# Side chains at the interface of a minibinder and UPF0434 protein C427_3185

A proline, flanked by isoleucine and valine in a strand, marks this site on UPF0434 protein C427_3185 from Alteromonadales. Nearby lie a short, leucine-rich helix and loops carrying both charged and nonpolar side chains.

Target sequence: MAFDKKLLDILACPVCKGKLLYQDKQAQLICKFDRMVYPIRENIPVLLESEAKHVSSEEMELLLKSNQS

Starting binder, a 92-residue minibinder: QNPVRRARREFRRERRGLRRNIRGFFRNLRRIVRRIANFLGSRRFRRYITIFEIVVDKVKHKSADEIAEAMDIFMDVMLEFAEEVLRRRQQQ

In silico complex, binder last:
């Protein structure tokens, strides 16, 4: 079962409460403001800072470009 | 007994009364979530409650139909997370 897009309207980054971007090919959620990448495991958005990947500004820019496709 | 299954039943019961008492609905949901958190003793699940509160804050002023749709979707996810936590404990 794919991640339910309706969740994007109600979920938020646990750090800044900002809007999250969904990247379906990698099954992850992106906070561009904190440069955090949260995994989705078994259709569960793991919105926990301790389990997120912190990325550089350059890495985030590349992620955002790939998400535009 | 499976406390997550109990929580699903309690959510469905509270869901039926949502239109009559929206504040009571959220109060009772918080009680359900807190009980699960206490039973699991899981730091991961307790931290996930932060997301529950963010979702509640986003939807609490919307119509009852919008609240119902959002909470049906989110509570399913949250209780599945609780199931995952419980499954890992039983495998040890």
């Amino acid at each position: 079962m794919a991640f339910d897009k309706k969740l994007l309207d109600i979920l938020a980054c646990p750090v800044c409460k900002g809007k999250l971007l969904y990247q379906d090919k990698q099954a992850q959620l992106i906070c561009k403001f904190d440069r955090m990448v949260y995994p989705i495991r078994e259709n569960i958005p793991v919105l926990l800072e301790s389990e997120a990947k912190h990325v550089s500004s350059e890495e985030m820019e590349l992620l955002l470009k790939s998400n535009q496709s | 007994q499976n406390p997550v299954r109990r929580a699903r039943r309690e959510f469905r019961r509270e869901r039926r009364g949502l239109r009559r008492n929206i504040r009571g609905f959220f109060r009772n949901l918080r009680r359900i979530v807190r009980r699960i958190a206490n039973f699991l003793g899981s730091r991961r699940f307790r931290r996930y409650i932060t997301i529950f509160e963010i979702v509640v804050d986003k939807v609490k002023h919307k119509s009852a139909d919008e609240i119902a749709e959002a909470m049906d979707i989110f509570m399913d996810v949250m209780l599945e997370f609780a199931e995952e936590v419980l499954r890992r404990r039983q495998q040890q």

All structures and binding outcomes here are computed predictions, untested by experiment. The binder meets the target through its helices 3 and 4. Each mutant is made from the best design so far and compared with it.

## 1. K58N and R87I

Q: Binder Lys58, in helix 3, rests on target Ile10 and hydrogen-bonds to the Leu11 backbone. Binder Arg87, in helix 4, forms a salt bridge with target Glu42. What are K58N and R87I likely to do to binding?

A: Likely nothing, and neither is kept. In a different pose, Asn58 hydrogen-bonds to the target's Ile10 backbone and touches Ala12, while Ile87 has no lasting partner. The new contacts may offset the lost ones.

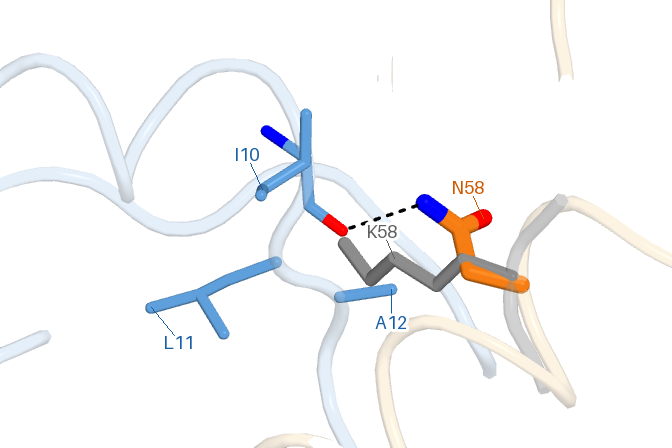
K58N near target Ile10, Leu11 and Ala12, with the old binder laid onto the new pose, the old side chain gray, the new one orange and target residues blue. Each close-up shows one of several predicted models, with close polar atoms joined by dashes; the text goes by what most predictions agree on, which may be fewer bonds.

## 2. I73V

Q: Binder Ile73, in helix 4, lies against target Asp4, Lys6 and Leu7. Is I73V predicted to help or hurt?

A: It hurts badly and is dropped. The mutant cannot be placed on the target with confidence. Valine is just one carbon smaller, so this spot probably needs isoleucine's full reach.

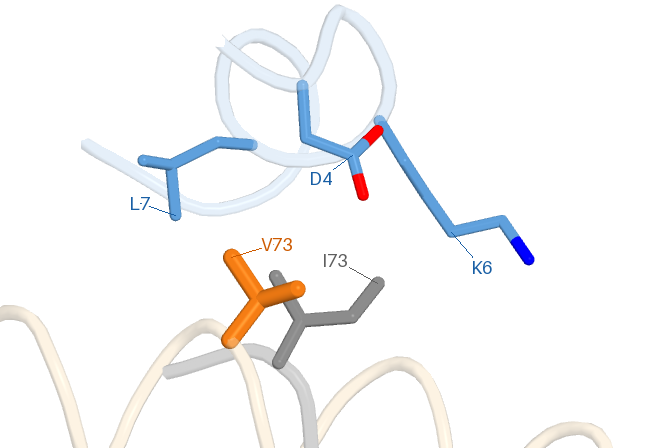
I73V beside target Asp4, Lys6 and Leu7.

## 3. R5N, R47W and M71F

Q: Binder Arg47, in helix 3, grazes target Leu48 and Ser50. Binder Arg5 (helix 1) and Met71 (helix 4) make no consistent target contact. Hypothetically, would R5N, R47W and M71F make this binder worse or better?

A: Much better, by prediction, and all three are carried forward. The pose shifts, and Trp47 lies against target Arg41, Ile44 and Val46, while Asn5 and Phe71 still lack partners.

Binder Arg44 leaves its salt bridge with target Glu51, and the like charge of Arg41, to pair with Glu42 and touch Ile44. Binder Tyr48 loses its hydrogen bond to the target's Pro45 backbone and also meets Ile44. A broad ring covering the strand's nonpolar surface is a plausible cause of the gain, though three substitutions arrive together.

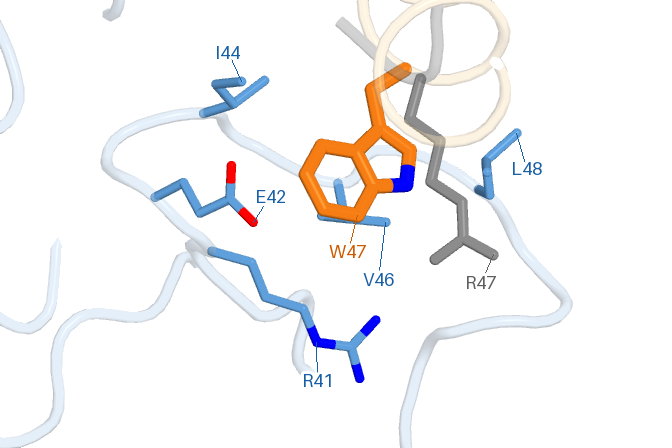
R47W among target Arg41, Glu42, Ile44, Val46 and Leu48, with the old binder laid onto the new pose.

## 4. I54V

Q: Binder Ile54, in helix 3, touches target Ala12 and Leu47. What is I54V likely to do to binding?

A: Likely nothing, so Ile54 stays. Valine keeps both partners and adds target Pro14. Elsewhere, binder Thr50 and Asp57 reach target Leu47 and Lys17, while binder Ile73 loses Leu7. These loops seem to accept either branched, nonpolar side chain.

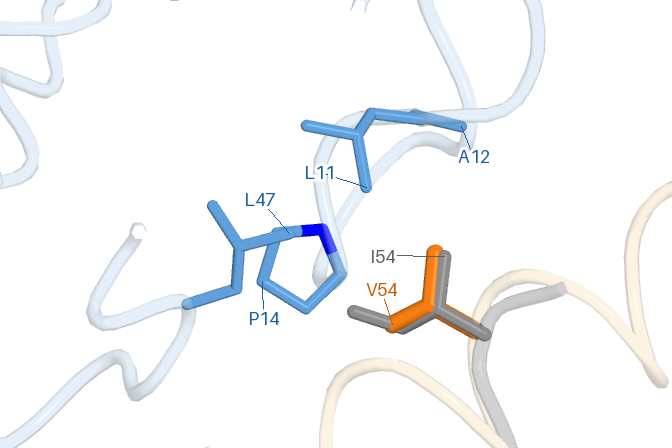
I54V near target Leu11, Ala12, Pro14 and Leu47.

## 5. I51W and A70M

Q: Binder Ile51, in helix 3, sits on target Pro45, and binder Ala70, in helix 4, brushes Ile10. Are I51W and A70M expected to help or hurt?

A: They hurt greatly and are discarded. Trp51 touches target Ile10, Leu11 and Pro45 and hydrogen-bonds to the Ile10 backbone. Met70 reaches target Asp9 and Ile10, while binder Lys58 loses its packing against Ile10. Two larger side chains may crowd this patch despite the added contacts.

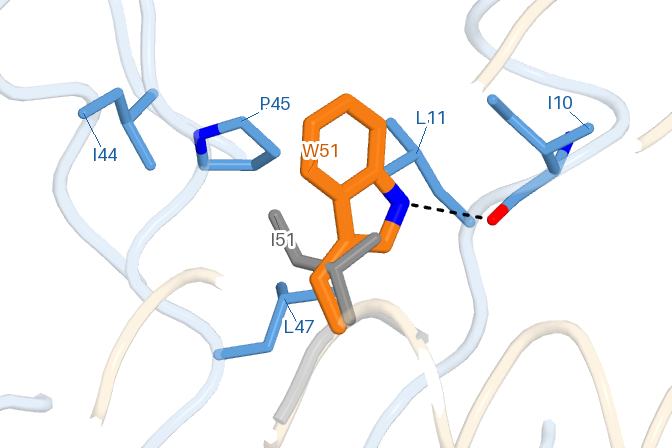
I51W among target Ile10, Leu11, Ile44, Pro45 and Leu47.

## 6. R44H, W47L and K58R

Q: In binder helix 3, Arg44 pairs with target Glu42 and touches Ile44, while Trp47 covers Arg41, Ile44 and Val46. Binder Lys58 touches target Ile10 and hydrogen-bonds to the Asp9 and Leu11 backbones. Would R44H, W47L and K58R make predicted binding worse or better?

A: Far worse, and none is kept. Arg58 preserves lysine's contacts, but His44 only skims target Glu42 and Ile44, and Leu47 loses Arg41. Binder Arg43 also comes near target Arg41, a like charge. The lost salt bridge and reduced cover of the strand are likely contributors.

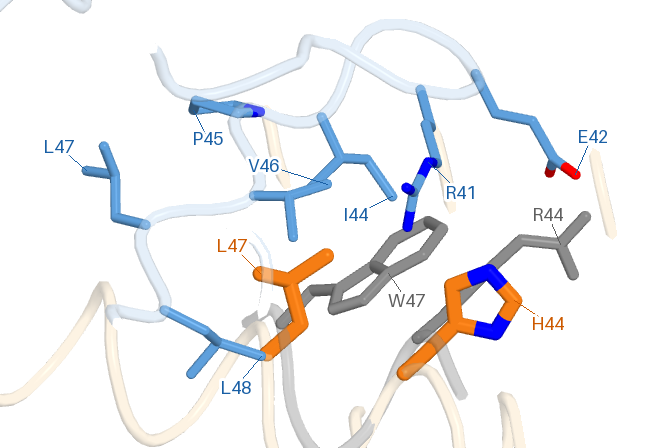
W47L and R44H near target Arg41, Glu42, Ile44 and Val46.

## 7. R46H, I73D and D76N

Q: Binder Arg46, in helix 3, grazes target Leu48 and Ser50. In helix 4, Ile73 touches target Lys6, Leu7 and Ile10, and Asp76 forms a salt bridge with Lys6. What are R46H, I73D and D76N likely to do to binding?

A: Likely diminish it sharply, so all are dropped. No reliable complex emerges. Aspartate would put a charge against nonpolar side chains, and asparagine cannot form the salt bridge, but their effects cannot be separated here.

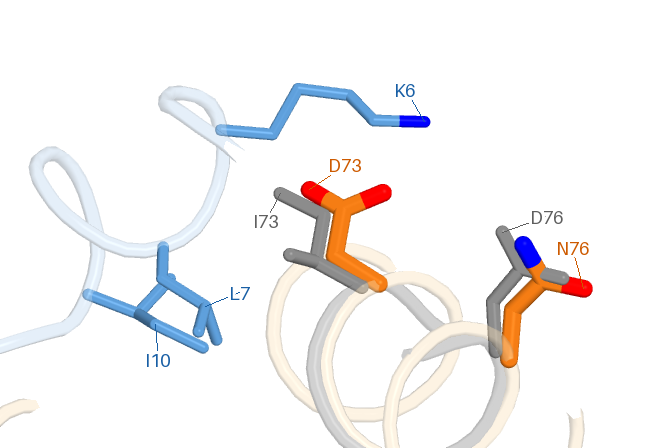
I73D and D76N near target Lys6, Leu7 and Ile10, with the mutant laid onto the earlier pose.

## 8. R44E, V55T and A70V

Q: Binder Arg44 pairs with target Glu42 and touches Ile44. Binder Val55, in helix 3, rests on target Ile10, which Ala70 brushes. Are R44E, V55T and A70V predicted to help or hurt?

A: They hurt severely and are set aside, with no trustworthy pose to inspect. Glutamate could repel target Glu42, and threonine would bring a hydroxyl to nonpolar Ile10. The added bulk of Val70 could also matter.

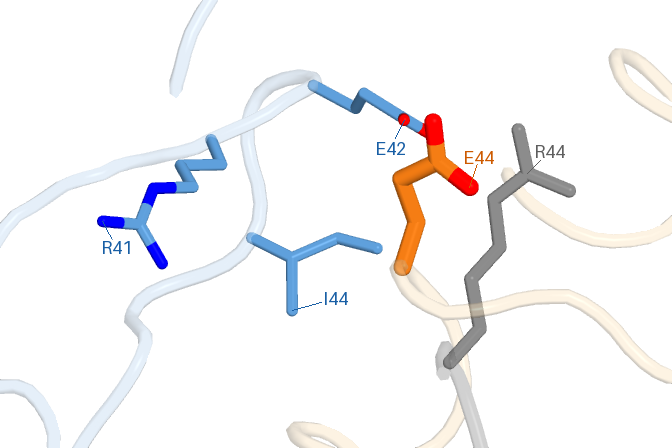
R44E near target Arg41, Glu42 and Ile44, with the mutant laid onto the earlier pose.

## 9. I54R and F74Y

Q: Binder Ile54 touches target Ala12 and Leu47, and binder Phe74, in helix 4, lightly meets Ile10. Hypothetically, would I54R and F74Y make binding worse or better?

A: Much worse in the model, and neither is retained. The binder's placement becomes uncertain. Both substitutions bring polar groups to nonpolar surroundings, and a long, charged arginine may fit poorly where isoleucine and valine serve.

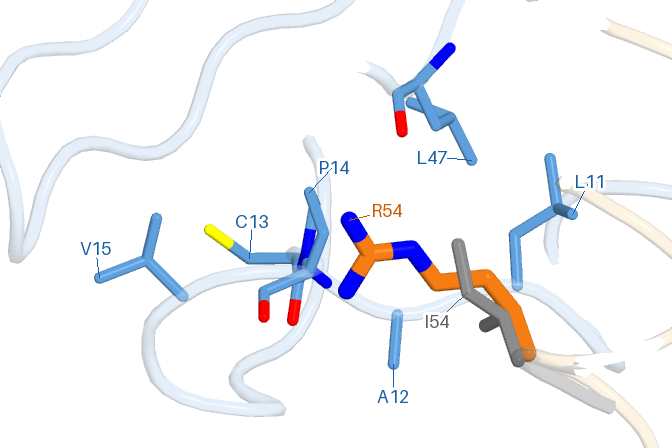
I54R near target Leu11, Ala12, Pro14 and Leu47, with the mutant laid onto the earlier pose.

## 10. F45R and R46E

Q: In binder helix 3, Phe45 has no regular target partner, and Arg46 grazes target Leu48 and Ser50. What are F45R and R46E likely to do to binding?

A: Likely enhance it, and both join the best design so far. Glu46 settles against target Leu48, Arg45 makes no lasting contact, and binder Asp57 gains a salt bridge with target Lys17. Closer seating along helix 3 may explain the gain, but neither substitution can take sole credit.

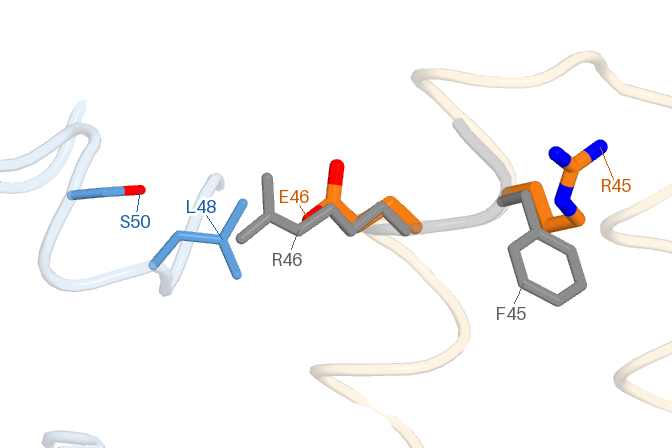
R46E and F45R with target Leu48 and Ser50.

## 11. I73L

Q: Binder Ile73 lies against Lys6, Leu7 and Ile10 of the target's helix. Is I73L expected to help or hurt?

A: It hurts, so Ile73 stays. Leucine touches the same three residues, leaving the loss unexplained by contacts. Together with the valine result, this suggests that both length and branching matter here.

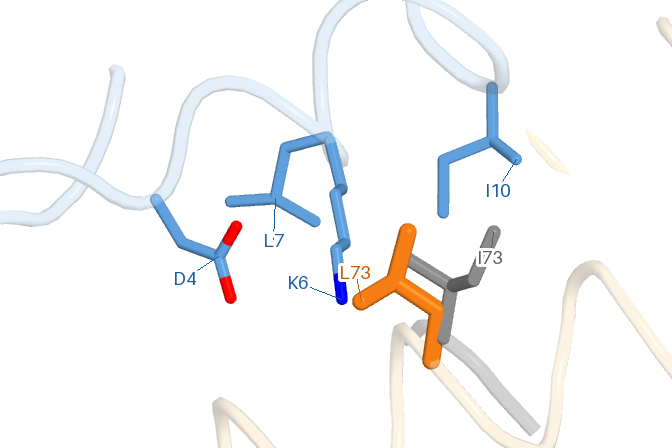
I73L beside target Asp4, Lys6, Leu7 and Ile10.

## 12. E46Q

Q: Binder Glu46 rests against target Leu48. Would E46Q make predicted binding worse or better?

A: Neither, and Glu46 remains. Glutamine has nearly the same shape and keeps the contact, so the negative charge appears unnecessary.

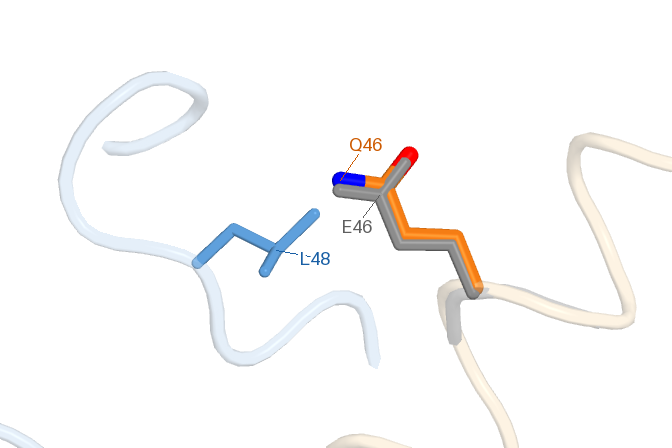
E46Q beside target Leu48.

## 13. Y48F

Q: Binder Tyr48, in helix 3, leans on target Ile44. What is Y48F likely to do to binding?

A: Likely enhance it, and this mutant becomes the best design so far. Phe48 keeps target Ile44, while binder Trp47 gains Glu42 and binder Ala70 sits more firmly on Ile10. Tyrosine's hydrogen bond to the target disappeared with the earlier shift in pose, so removing its hydroxyl may spare the cost of burying an unpaired polar group.

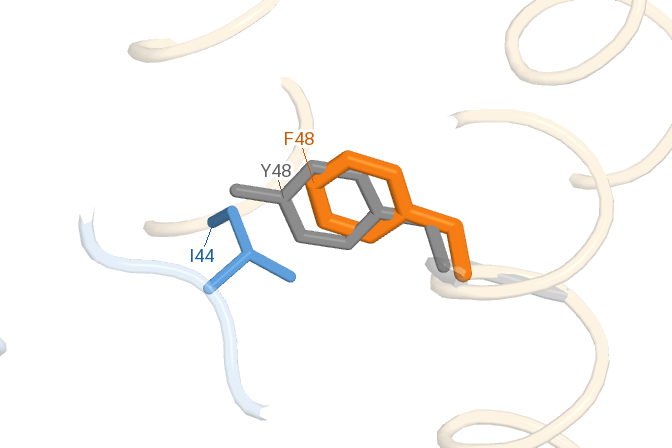
Y48F beside target Ile44.

## 14. R44T, E46W and I51F

Q: In binder helix 3, Arg44 pairs with target Glu42, Glu46 touches Leu48, and Ile51 sits on Pro45. Are R44T, E46W and I51F predicted to help or hurt?

A: They hurt heavily and are dropped. The model finds no convincing arrangement. Threonine cannot keep the salt bridge, and two new rings may be too bulky. Any of these could contribute.

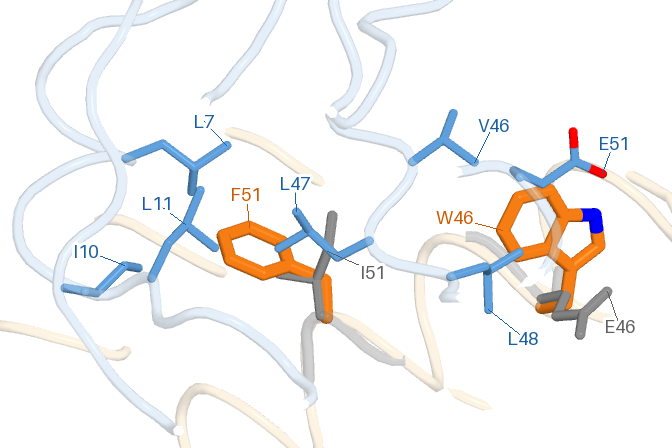
I51F and E46W near target Leu7, Ile10, Leu11, Leu47 and Leu48, with the mutant laid onto the earlier pose.

## 15. W47R

Q: Binder Trp47 covers target Arg41, Glu42, Ile44 and Val46. Hypothetically, would W47R make this binder worse or better?

A: Worse, by prediction, so Trp47 stays. Arginine still touches target Ile44 and Val46, hydrogen-bonds to the Arg41 backbone and pairs with Glu42. However, binder Ile54 and Ala70 lose target Leu11 and Ile10, and binder Glu80 nears the like-charged target Asp4. This lone reversal supports a role for tryptophan, whose flat face seems worth more than the new polar bonds.

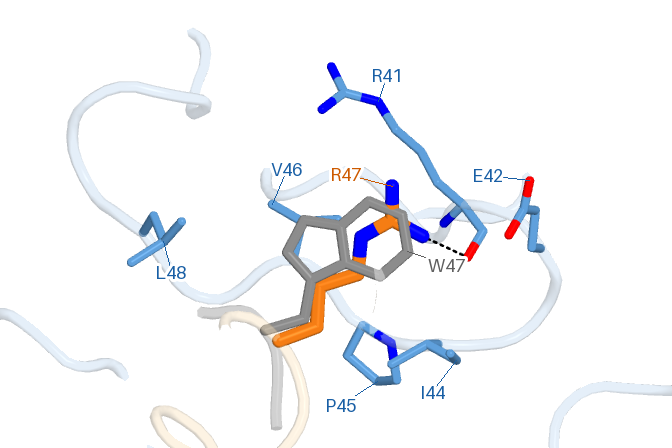
W47R among target Arg41, Glu42, Ile44 and Val46.

## 16. R88E

Q: Binder Arg88, in helix 4, just reaches target Glu42. What is R88E likely to do to binding?

A: Likely nothing, and it is not kept. Glu88 has no stable target contact. Binder Arg44 packs more closely with target Glu42 and Ile44, while binder Thr50, Ile54 and Ala70 each lose a partner. Position 88 is probably too peripheral for its charge to matter much.

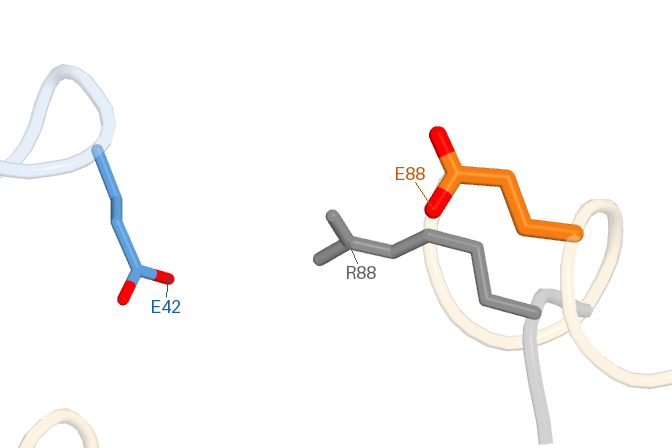
R88E near target Glu42.

## 17. E46R, W47R and F81Q

Q: Binder Glu46 touches target Leu48, and Trp47 covers Arg41, Glu42, Ile44 and Val46. Binder Phe81, in helix 4, lies against target Glu42 and Ile44. Are E46R, W47R and F81Q expected to help or hurt?

A: They hurt, and none is adopted. Arg46 keeps target Leu48 and pairs with Glu51. Gln81 keeps target Ile44 and hydrogen-bonds to the Glu42 backbone. Arg47 makes the same polar bonds as before but sits near the positive charge of target Arg41. Since W47R alone is also unfavorable, losing tryptophan may suffice to explain the result.

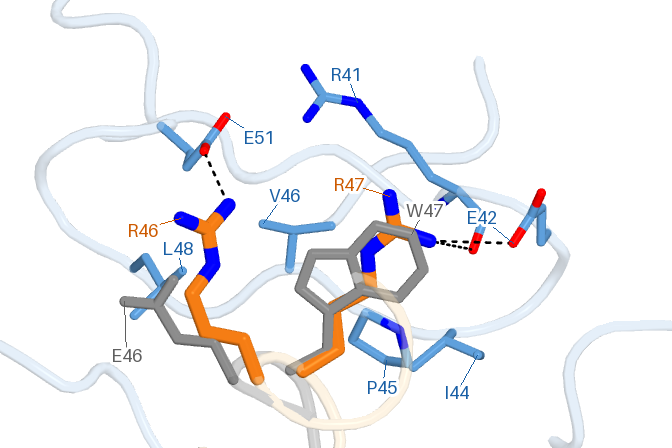
W47R and E46R near target Arg41, Glu42, Ile44, Val46, Leu48 and Glu51.

## 18. A70L and F81Y

Q: In binder helix 4, Ala70 touches target Ile10, and Phe81 touches Glu42 and Ile44. Would A70L and F81Y make predicted binding worse or better?

A: Neither, so both are left out. Leu70 reaches target Lys6, Leu7 and Ile10, and Tyr81 adds a hydrogen bond to Glu42. Meanwhile binder Lys58 loses both hydrogen bonds to the target backbone, and binder Ile73 loses Ile10. Gains and losses may cancel.

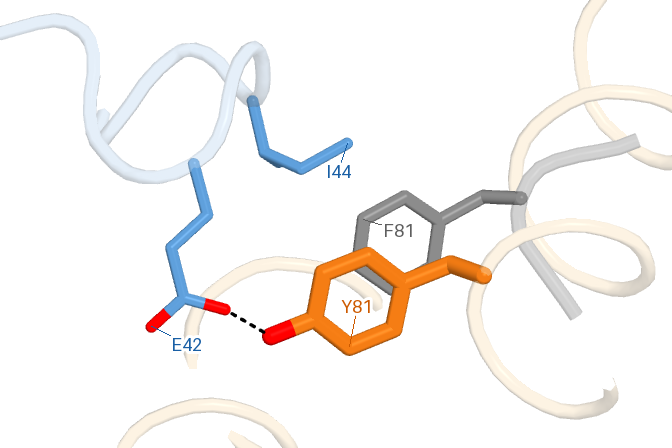
F81Y beside target Glu42 and Ile44.

## What this target wants from a binder

The best design overall is mutant 13, carrying R5N, F45R, R46E, R47W, Y48F and M71F. Its interface is modelled with confidence, and it is predicted to bind far better than the starting design.

Final sequence: QNPVNRARREFRRERRGLRRNIRGFFRNLRRIVRRIANFLGSRRREWFITIFEIVVDKVKHKSADEIAEAFDIFMDVMLEFAEEVLRRRQQQ

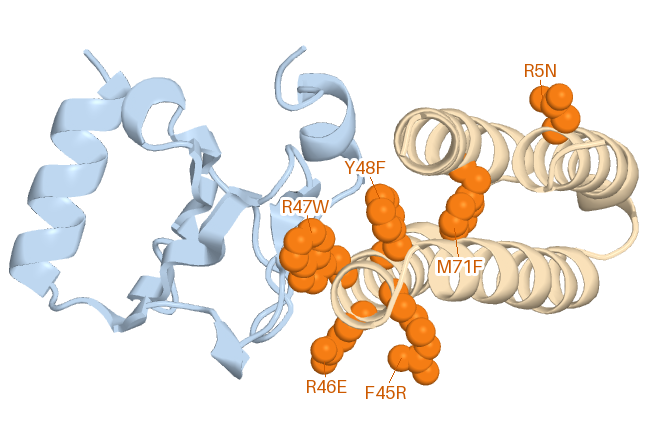
The final complex, with the target pale blue, the binder pale orange and side chains that differ from the start as orange spheres.

The predictions favor aromatic cover around the target's Ile44: tryptophan at binder position 47 and phenylalanine at 48, with Phe81 alongside. Binder Arg44 supplies a salt bridge to neighboring target Glu42. Every mutant replacing it fares far worse, though always with other substitutions present.

Against the target's helix, the predictions favor isoleucine specifically at binder position 73, supported by Val55, Ala70 and Val77. Compact nonpolar side chains suit the middle, with Ile51 on target Pro45 and isoleucine or valine at 54. Around the edges, binder position 46 accepts glutamate or glutamine, Asp57 pairs with target Lys17, and Lys58 bonds to the target backbone, although those bonds appear replaceable.

The clearest changes to avoid are valine or leucine at binder position 73 and arginine at 47. Combined substitutions also caution against large rings at 51 and charges at 54 or 73. In these models, a close nonpolar fit seems to count for more than extra hydrogen bonds or salt bridges.